User: The target is nitrogen regulatory protein PII from Saprospira: MNIVKSVKIEVILESIQVERFIEMLEEAGAHGYTLFGNISGKGQNGMLDHNCRAKIFANSYLFTICSEEVAQNILPQIALFLEDCSGSCFTSEVNHLKL

The starting nanobody is: QVQLQESGGGLVQAGGSLRLSCAASGSLSSRYSGGWYRQAPGKEREFVAGIASNGITFYADSVKGRFTISRDNAKNTVYLQMNSLKPEDTAVYYCAVREGRSSNGSFSLGGLWDYWGQGTQVTVSS

Structure prediction before any mutation:
Amino acid sequence: MNIVKSVKIEVILESIQVERFIEMLEEAGAHGYTLFGNISGKGQNGMLDHNCRAKIFANSYLFTICSEEVAQNILPQIALFLEDCSGSCFTSEVNHLKL
Amino acid sequence: QVQLQESGGGLVQAGGSLRLSCAASGSLSSRYSGGWYRQAPGKEREFVAGIASNGITFYADSVKGRFTISRDNAKNTVYLQMNSLKPEDTAVYYCAVREGRSSNGSFSLGGLWDYWGQGTQVTVSS
């Protein structure tokens, strides 16, 4: 059994930004992602349900799992990306069963 | 079409300092983000520092406290002040710029950056 200590990086961002974000992740060394498009939710500032934004600017949720070394390289770039557009990023430590 | 040119690289002894400049030519919006990357021989290109359009800065852990990114919007120039240089900092350094225009409906090259420089060599001898 091969269990590898890894970092899970989760991001919520506007769906229109997803393609560019994925290209950034791949250029920075991420080897995959899982995308959930057109999610619903409520933030402290009312991102989807009580905002003046049109529904066509829905949010997406995406995660990737990578090594700590890759995460250290990617996270400041994610911060830079999200500083220039709205979004959130969360990290957690996970055990990844590698087959 | 924007072109980026790095300058300020060279040979320096460990513990020394260098200041890299990245000058943009052509039309660049007044709201842009800048970044610096580096690539050592046989290694992948890695993020060094970035400055968002609102002026907030970000750094790789390996350079925090030693490097400072800044920009001069009047000159469309991004700088990297590198202090306390180590042999491990030896690499080709590339600058990158993203225009601060709305991403809505725009054609992007993808990723975080719209334009890249050609690179400048930094060599830190022990």
């Amino acid at each position: 059994m091969n269990i590898v200590k890894s970092v899970k990086i989760e991001v919520i961002l506007e769906s229109i930004q997803v393609e560019r974000f994925i290209e950034m992740l791949e250029e920075a060394g991420a080897h995959g992602y899982t995308l959930f498009g057109n999610i619903s939710g409520k933030g402290q500032n009312g991102m989807l349900d009580h905002n003046c934004r049109a529904k066509i600017f829905a949010n997406s949720y995406l995660f990737t799992i990578c090594s700590e070394e890759v995460a250290q390289n990617i996270l400041p770039q994610i911060a830079l990306f999200l500083e220039d557009c709205s979004g959130s990023c969360f990290t957690s430590e996970v055990n990844h069963l590698k087959l | 079409q924007v072109q980026l040119q790095e300058s300020g690289g060279g040979l320096v002894q460990a513990g020394g300092s260098l200041r890299l400049s990245c000058a943009a030519s052509g039309s660049l919006s007044s709201r842009y983000s800048g970044g610096w990357y580096r690539q050592a021989p046989g290694k992948e290109r890695e993020f060094v520092a970035g400055i968002a359009s609102n002026g907030i800065t970000f750094y790789a852990d390996s350079v925090k406290g030693r490097f400072t990114i800044s920009r001069d919007n009047a000159k469309n120039t991004v700088y990297l002040q590198m202090n306390s240089l180590k042999p491990e900092d030896t690499a080709v350094y590339y600058c990158a710029v993203r225009e601060g225009r709305s991403s809505n409906g725009s054609f992007s090259l993808g990723g975080l950056w719209d334009y890249w420089g050609q690179g400048t060599q930094v060599t830190v001898s022990s």

All structures and binding outcomes here are computed, not measured.

What does the nanobody swap I56R do?

Model: I56 in CDR2 rests against target E83. With arginine there, predicted binding is improved. R56 keeps that contact and adds a salt bridge to E83, which probably outweighs a lost hydrogen bond between binder S33 and target D84. I56R is carried forward.

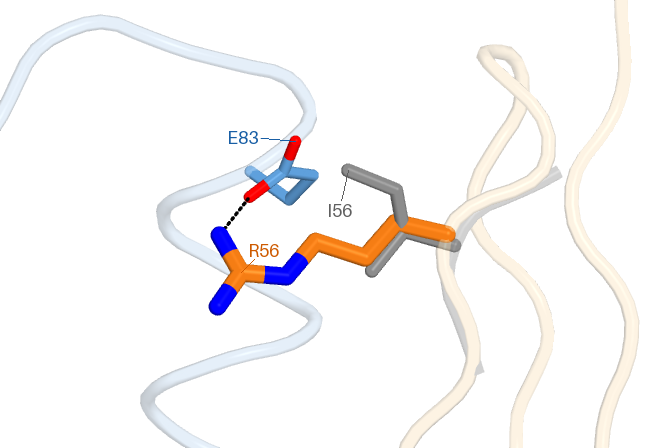
I56R beside target E83, with the old side chain gray, the new one orange and target residues blue. Here and below, any dashes link polar atoms that lie close in one sampled model; the text counts only contacts that most of the models share.

User: What about S53D/S108N/G111R?

Model: S53 in CDR2 hydrogen-bonds to target D84. In CDR3, S108 grazes target R20, and the G111 backbone hydrogen-bonds to target R20 and E23. This variant is strongly disfavored by the calculation. No reliable binding arrangement emerges, so no single swap can be blamed, though arginine may not fit where glycine approaches the target helix.

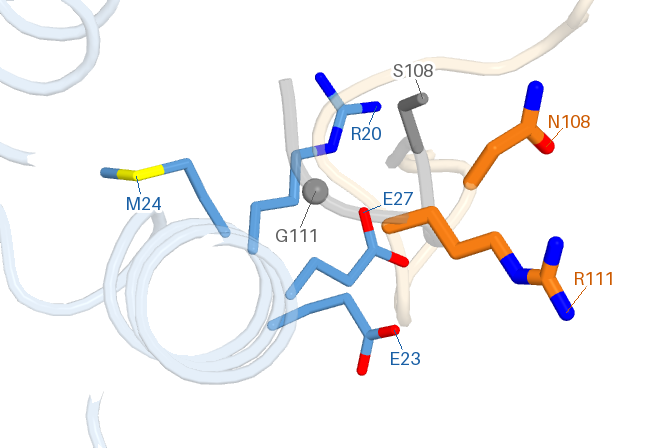
G111R and S108N with target R20, E23, M24 and E27.

User: And N54S alone?

Model: N54 in CDR2 lies against target E83 and hydrogen-bonds to it. Predicted binding is greatly reduced. The complex cannot be modelled with confidence, leaving the cause unclear.

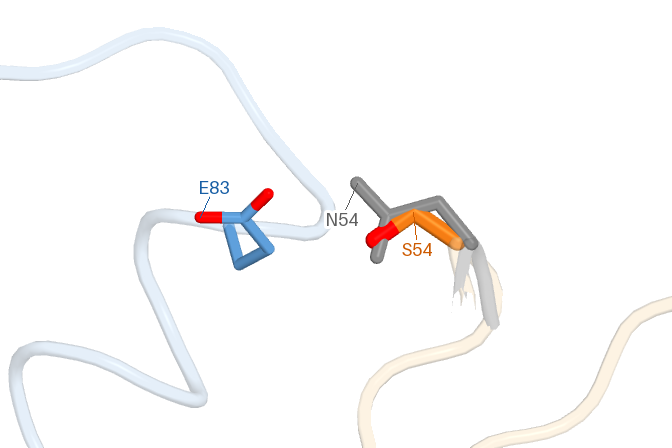
N54S near target E83, overlaid on the earlier design's pose.

User: How does S53E/N54H/Y59F/R98N fare?

Model: S53 and N54 hydrogen-bond to target D84 and E83, respectively, Y59 in CDR2 brushes target P76, and R98 in CDR3 lies against the similarly charged target R20. The calculation strongly disfavors the combination and finds no dependable placement. Disturbing both CDR2 residues at the acidic pair may contribute, but the swaps are not separated.

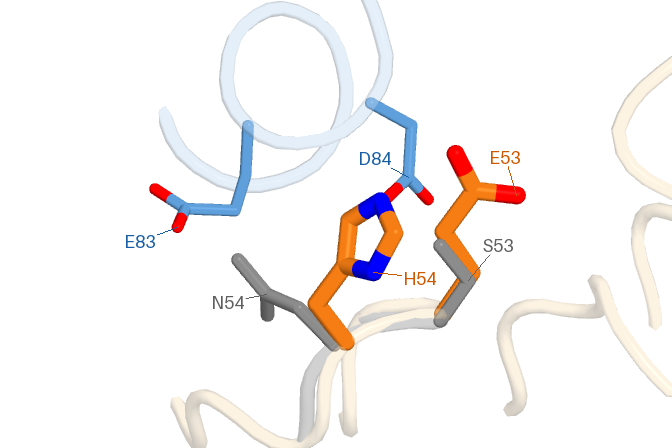
N54H and S53E near target E83 and D84, overlaid on the earlier design's pose.

User: What happens with S33L/F107R/W113F?

Model: S33 in CDR1 only skims target D84. In CDR3, F107 has no stable target contact and W113 leans on target L80. Predicted binding is improved, and these swaps join I56R in the best design so far.

L33 packs against target L80 and D84, F113 keeps the L80 contact, and R107 still lacks a steady partner. Binder D114 also gains a salt bridge to target R20. Fuller nonpolar cover of L80 is a plausible reason, although the credit belongs to the set.

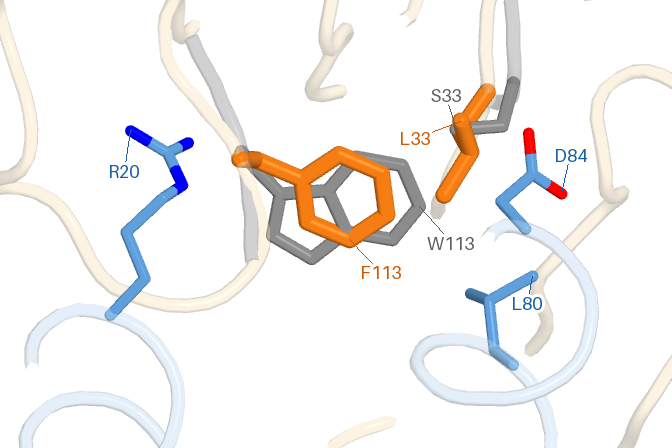
S33L and W113F with target R20, L80 and D84.

User: What does F58Y do?

Model: F58 in CDR2 lies across target A79, L80 and E83. Tyrosine reduces predicted binding. It keeps those contacts and adds a hydrogen bond to E83, but binder N54 stops packing against that residue. The hydroxyl may disturb the local fit more than its bond repays.

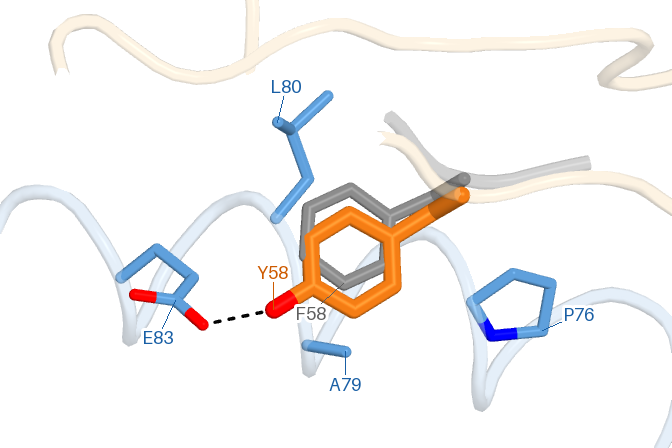
F58Y with target P76, A79, L80 and E83.

User: And A52P/S108N/G111L/D114Y?

Model: A52 in CDR2 sits against target E83. S108 grazes target R20, G111 bonds through its backbone to target R20 and E23, and D114 pairs with R20's charge. Predicted binding is sharply reduced, with no trustworthy complex to inspect. Proline's rigidity, bulk replacing glycine and removal of the salt bridge could each contribute.

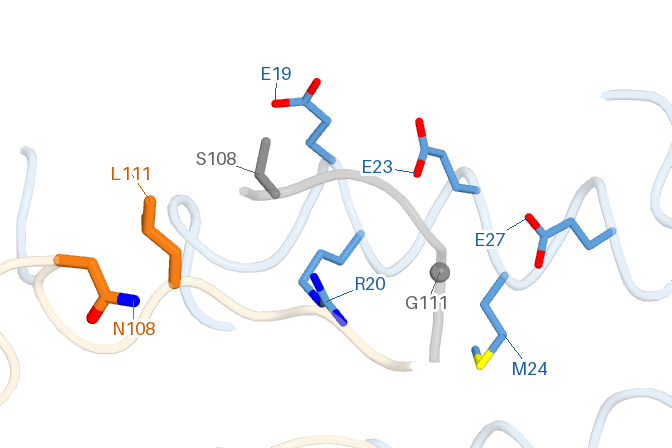
G111L and S108N near target E19, R20, E23, M24 and E27, overlaid on the earlier design's pose.

User: How about L33H/I51F/L109R?

Model: L33 contacts target L80 and D84, I51 in CDR2 brushes L80, and the backbone of L109 in CDR3 hydrogen-bonds to target R20. Predicted binding is essentially unchanged, so the swaps are not kept.

H33 gives up L80 but hydrogen-bonds to D84, perhaps an even trade. F51 still only brushes L80, while R109 loses the R20 bond and skims target E23. Binder D114's salt bridge also disappears.

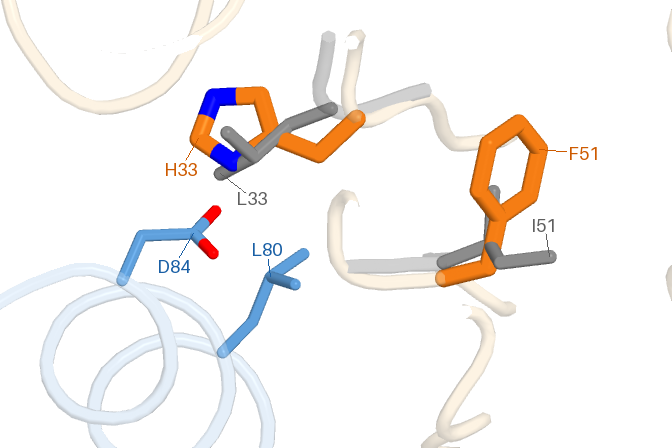
L33H and I51F with target L80 and D84.

User: What does S53D do on its own?

Model: S53 hydrogen-bonds to target D84 through both backbone and side chain. The swap leaves predicted binding about the same and is not carried forward.

D53 loses those bonds and puts a negative charge beside D84. Binder N54's packing against target E83 and binder D114's salt bridge go too. However, binder R98 now forms a salt bridge with D84, and binder R101 bonds to its backbone, which may compensate.

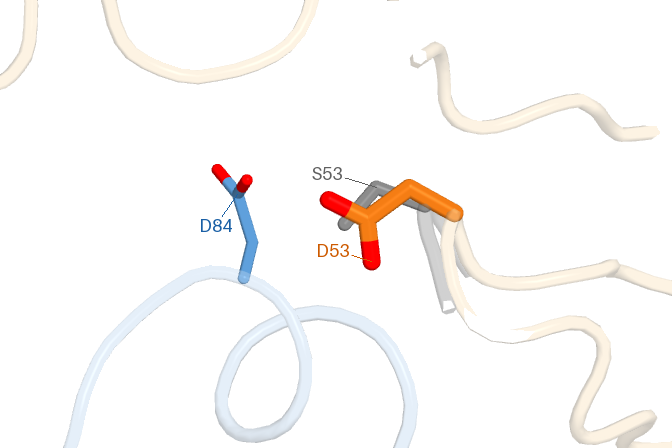
S53D with target D84.

User: What about R98L/S108T/G111F?

Model: All three positions meet target R20: R98 by packing, S108 faintly, and G111 through its backbone, which also bonds to target E23. The variant is heavily disfavored by the calculation, and its placement is uncertain. Crowding at position 111 is again a suspect, though not isolated.

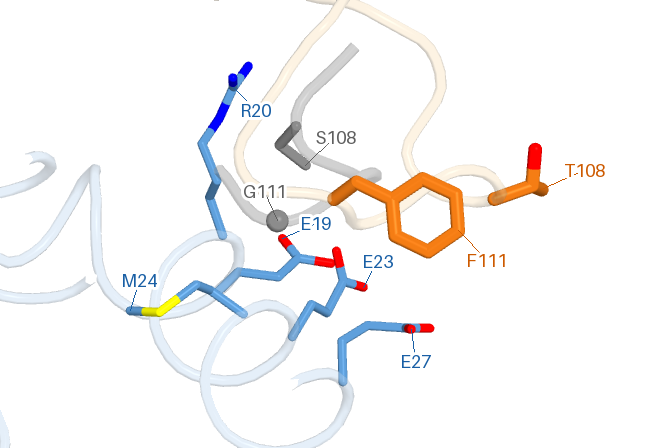
G111F and S108T with target E19, R20, E23, M24 and E27.

User: And F58M?

Model: F58 covers target A79, L80 and E83. Predicted binding is reduced with methionine. M58 holds A79 and L80 but loses E83, while binder S108 gains a hydrogen bond to target R20. Together with F58Y, this suggests that the patch suits a flat ring without a polar tip.

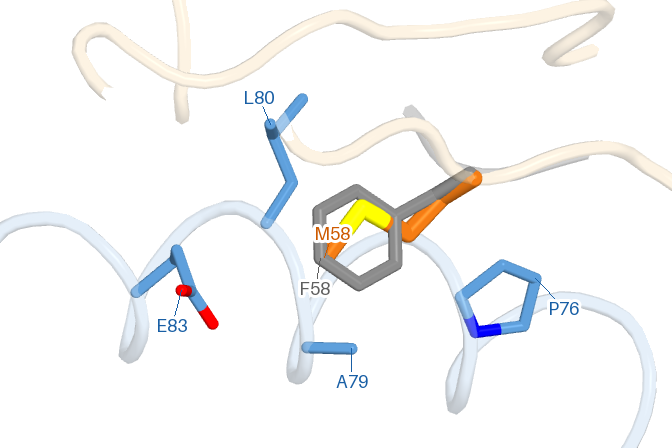
F58M with target P76, A79, L80 and E83.

User: How does L33I/R98L/L109F/L112H fare?

Model: L33 touches target L80 and D84, while R98 and the L109 backbone meet target R20. L112 in CDR3 nestles among target M24, Q77, L80 and F81. Predicted binding is greatly reduced.

I33 keeps its contacts, but L98 hardly reaches R20 and F109 has no steady partner. H112 leaves the largely nonpolar patch and hydrogen-bonds to target E27. Binder Y37 and F113 lose their packing against target Q77 and L80, respectively, and binder G111 loses its R20 bond, although binder F47 gains contact with L80. Losing leucine as a hydrophobic anchor is a likely cause, but the other swaps may share the blame.

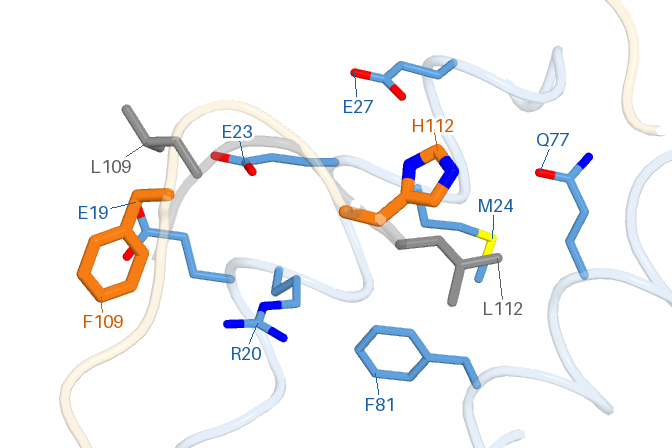
L112H and L109F with target E19, R20, E23, M24, E27, Q77 and F81.

User: What happens with G111D alone?

Model: The G111 backbone hydrogen-bonds to target R20 and E23. This single swap is strongly disfavored by the calculation, and no credible complex results. Aspartate might be repelled by E23, but variants containing arginine, leucine or phenylalanine here fare similarly. A need for glycine's small size or flexibility would fit them all.

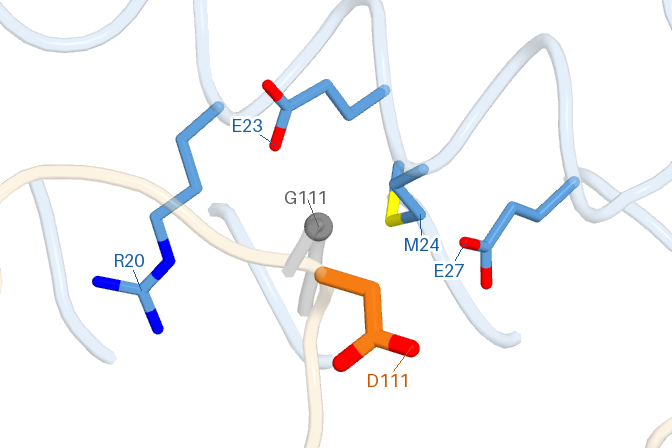
G111D with target R20, E23, M24 and E27.

User: And L33S/Y59F/G110L?

Model: L33 rests on target L80 and D84, Y59 brushes target P76, and the backbone of G110 in CDR3 bonds to target E23. Predicted binding is much reduced, and the contacts cannot be assigned reliably. Serine probably gives up packing, but earlier designs accommodate it, so suspicion also falls on replacing the glycine or on Y59F.

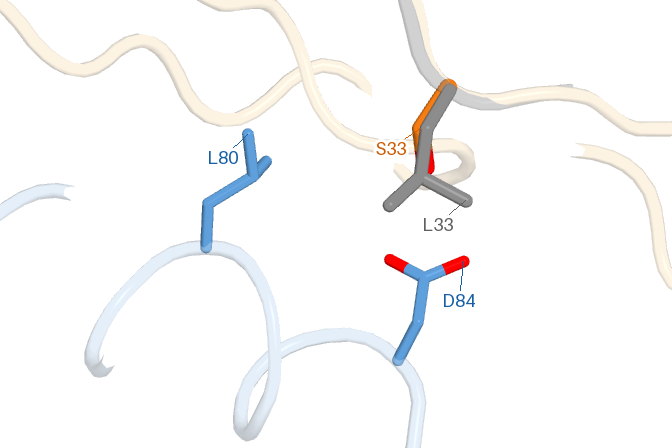
L33S near target L80 and D84, overlaid on the earlier design's pose.

User: What about S53N/R56M/G110E?

Model: S53 bonds to target D84, R56 forms the salt bridge with target E83, and G110 bonds to target E23. The calculation strongly disfavors this set and settles on no clear arrangement. Methionine cannot keep the salt bridge, and glutamate may crowd or repel E23, but their separate effects are unknown.

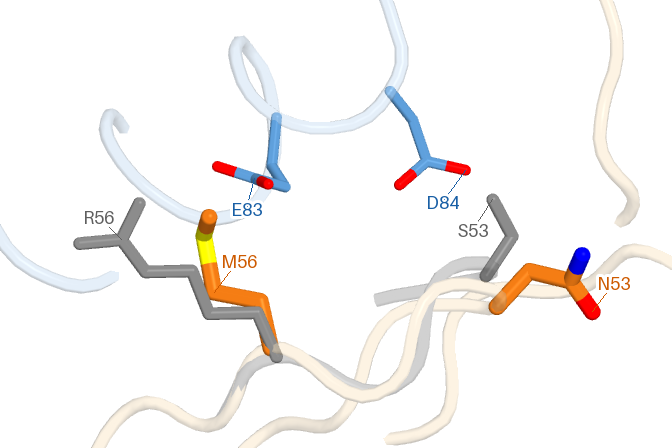
S53N and R56M near target E83 and D84, overlaid on the earlier design's pose.

User: How does R31I/Y32K/N54S/S106P fare?

Model: R31 and Y32 in CDR1 and S106 in CDR3 make no lasting target contact, while N54 packs against and hydrogen-bonds to target E83. Predicted binding is improved, making this the best design so far.

K32 now rests against target D84, a suitable neighbor for a positive charge, and P106 meets the nonpolar target I16. S54 keeps a hydrogen bond to E83, and I31 has no steady partner. The wider contact may outweigh bonds lost from binder S53, G111 and D114 to target D84, E23 and R20, respectively. No swap earns the credit alone, and since N54S by itself is strongly disfavored in an earlier design, its effect seems to depend on its surroundings.

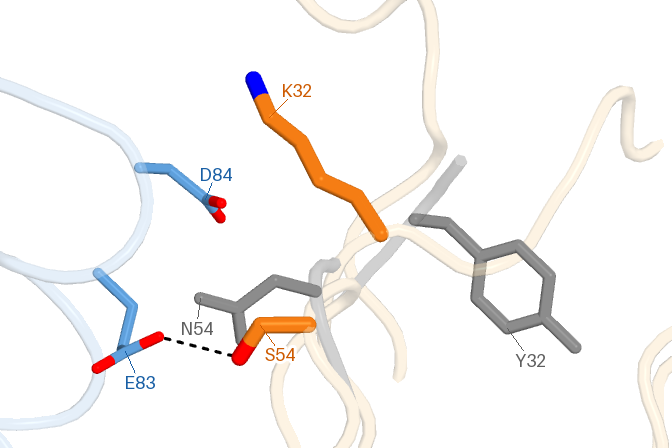
N54S and Y32K with target E83 and D84.

User: Which design is best overall, and what does this target want from a binder?

Model: The best carries R31I/Y32K/S33L/N54S/I56R/S106P/F107R/W113F. Its interface is modelled confidently, and predicted binding is greatly improved over the start.

Its sequence is: QVQLQESGGGLVQAGGSLRLSCAASGSLSSIKLGGWYRQAPGKEREFVAGIASSGRTFYADSVKGRFTISRDNAKNTVYLQMNSLKPEDTAVYYCAVREGRSSNGPRSLGGLFDYWGQGTQVTVSS

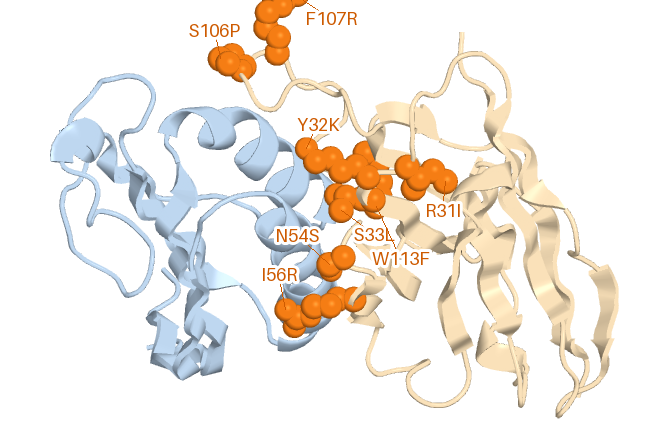
The whole final complex, with the target pale blue, the binder pale orange and side chains that differ from the start as orange spheres.

The predictions favor a nonpolar center around target L80, built from binder L33, F58, L112 and F113. Phenylalanine is preferred to tyrosine or methionine at 58, and leucine at 112 appears to suit target M24 and F81. Framework residues Y37 and F47, never varied, cover target Q77 and P76.

Around the target's acidic E83 and D84, the calculation favors positive or hydrogen-bonding side chains. Binder R56 has the clearest support, while K32 and S54 are favored only within a group, as is P106 against target I16.

Beside target R20 and E23, the binder bonds through its backbone, and the predictions favor glycine at 111 and probably 110. They argue against side chains at those positions, against a polar replacement for L112, and against assuming that an extra hydrogen bond makes a better design.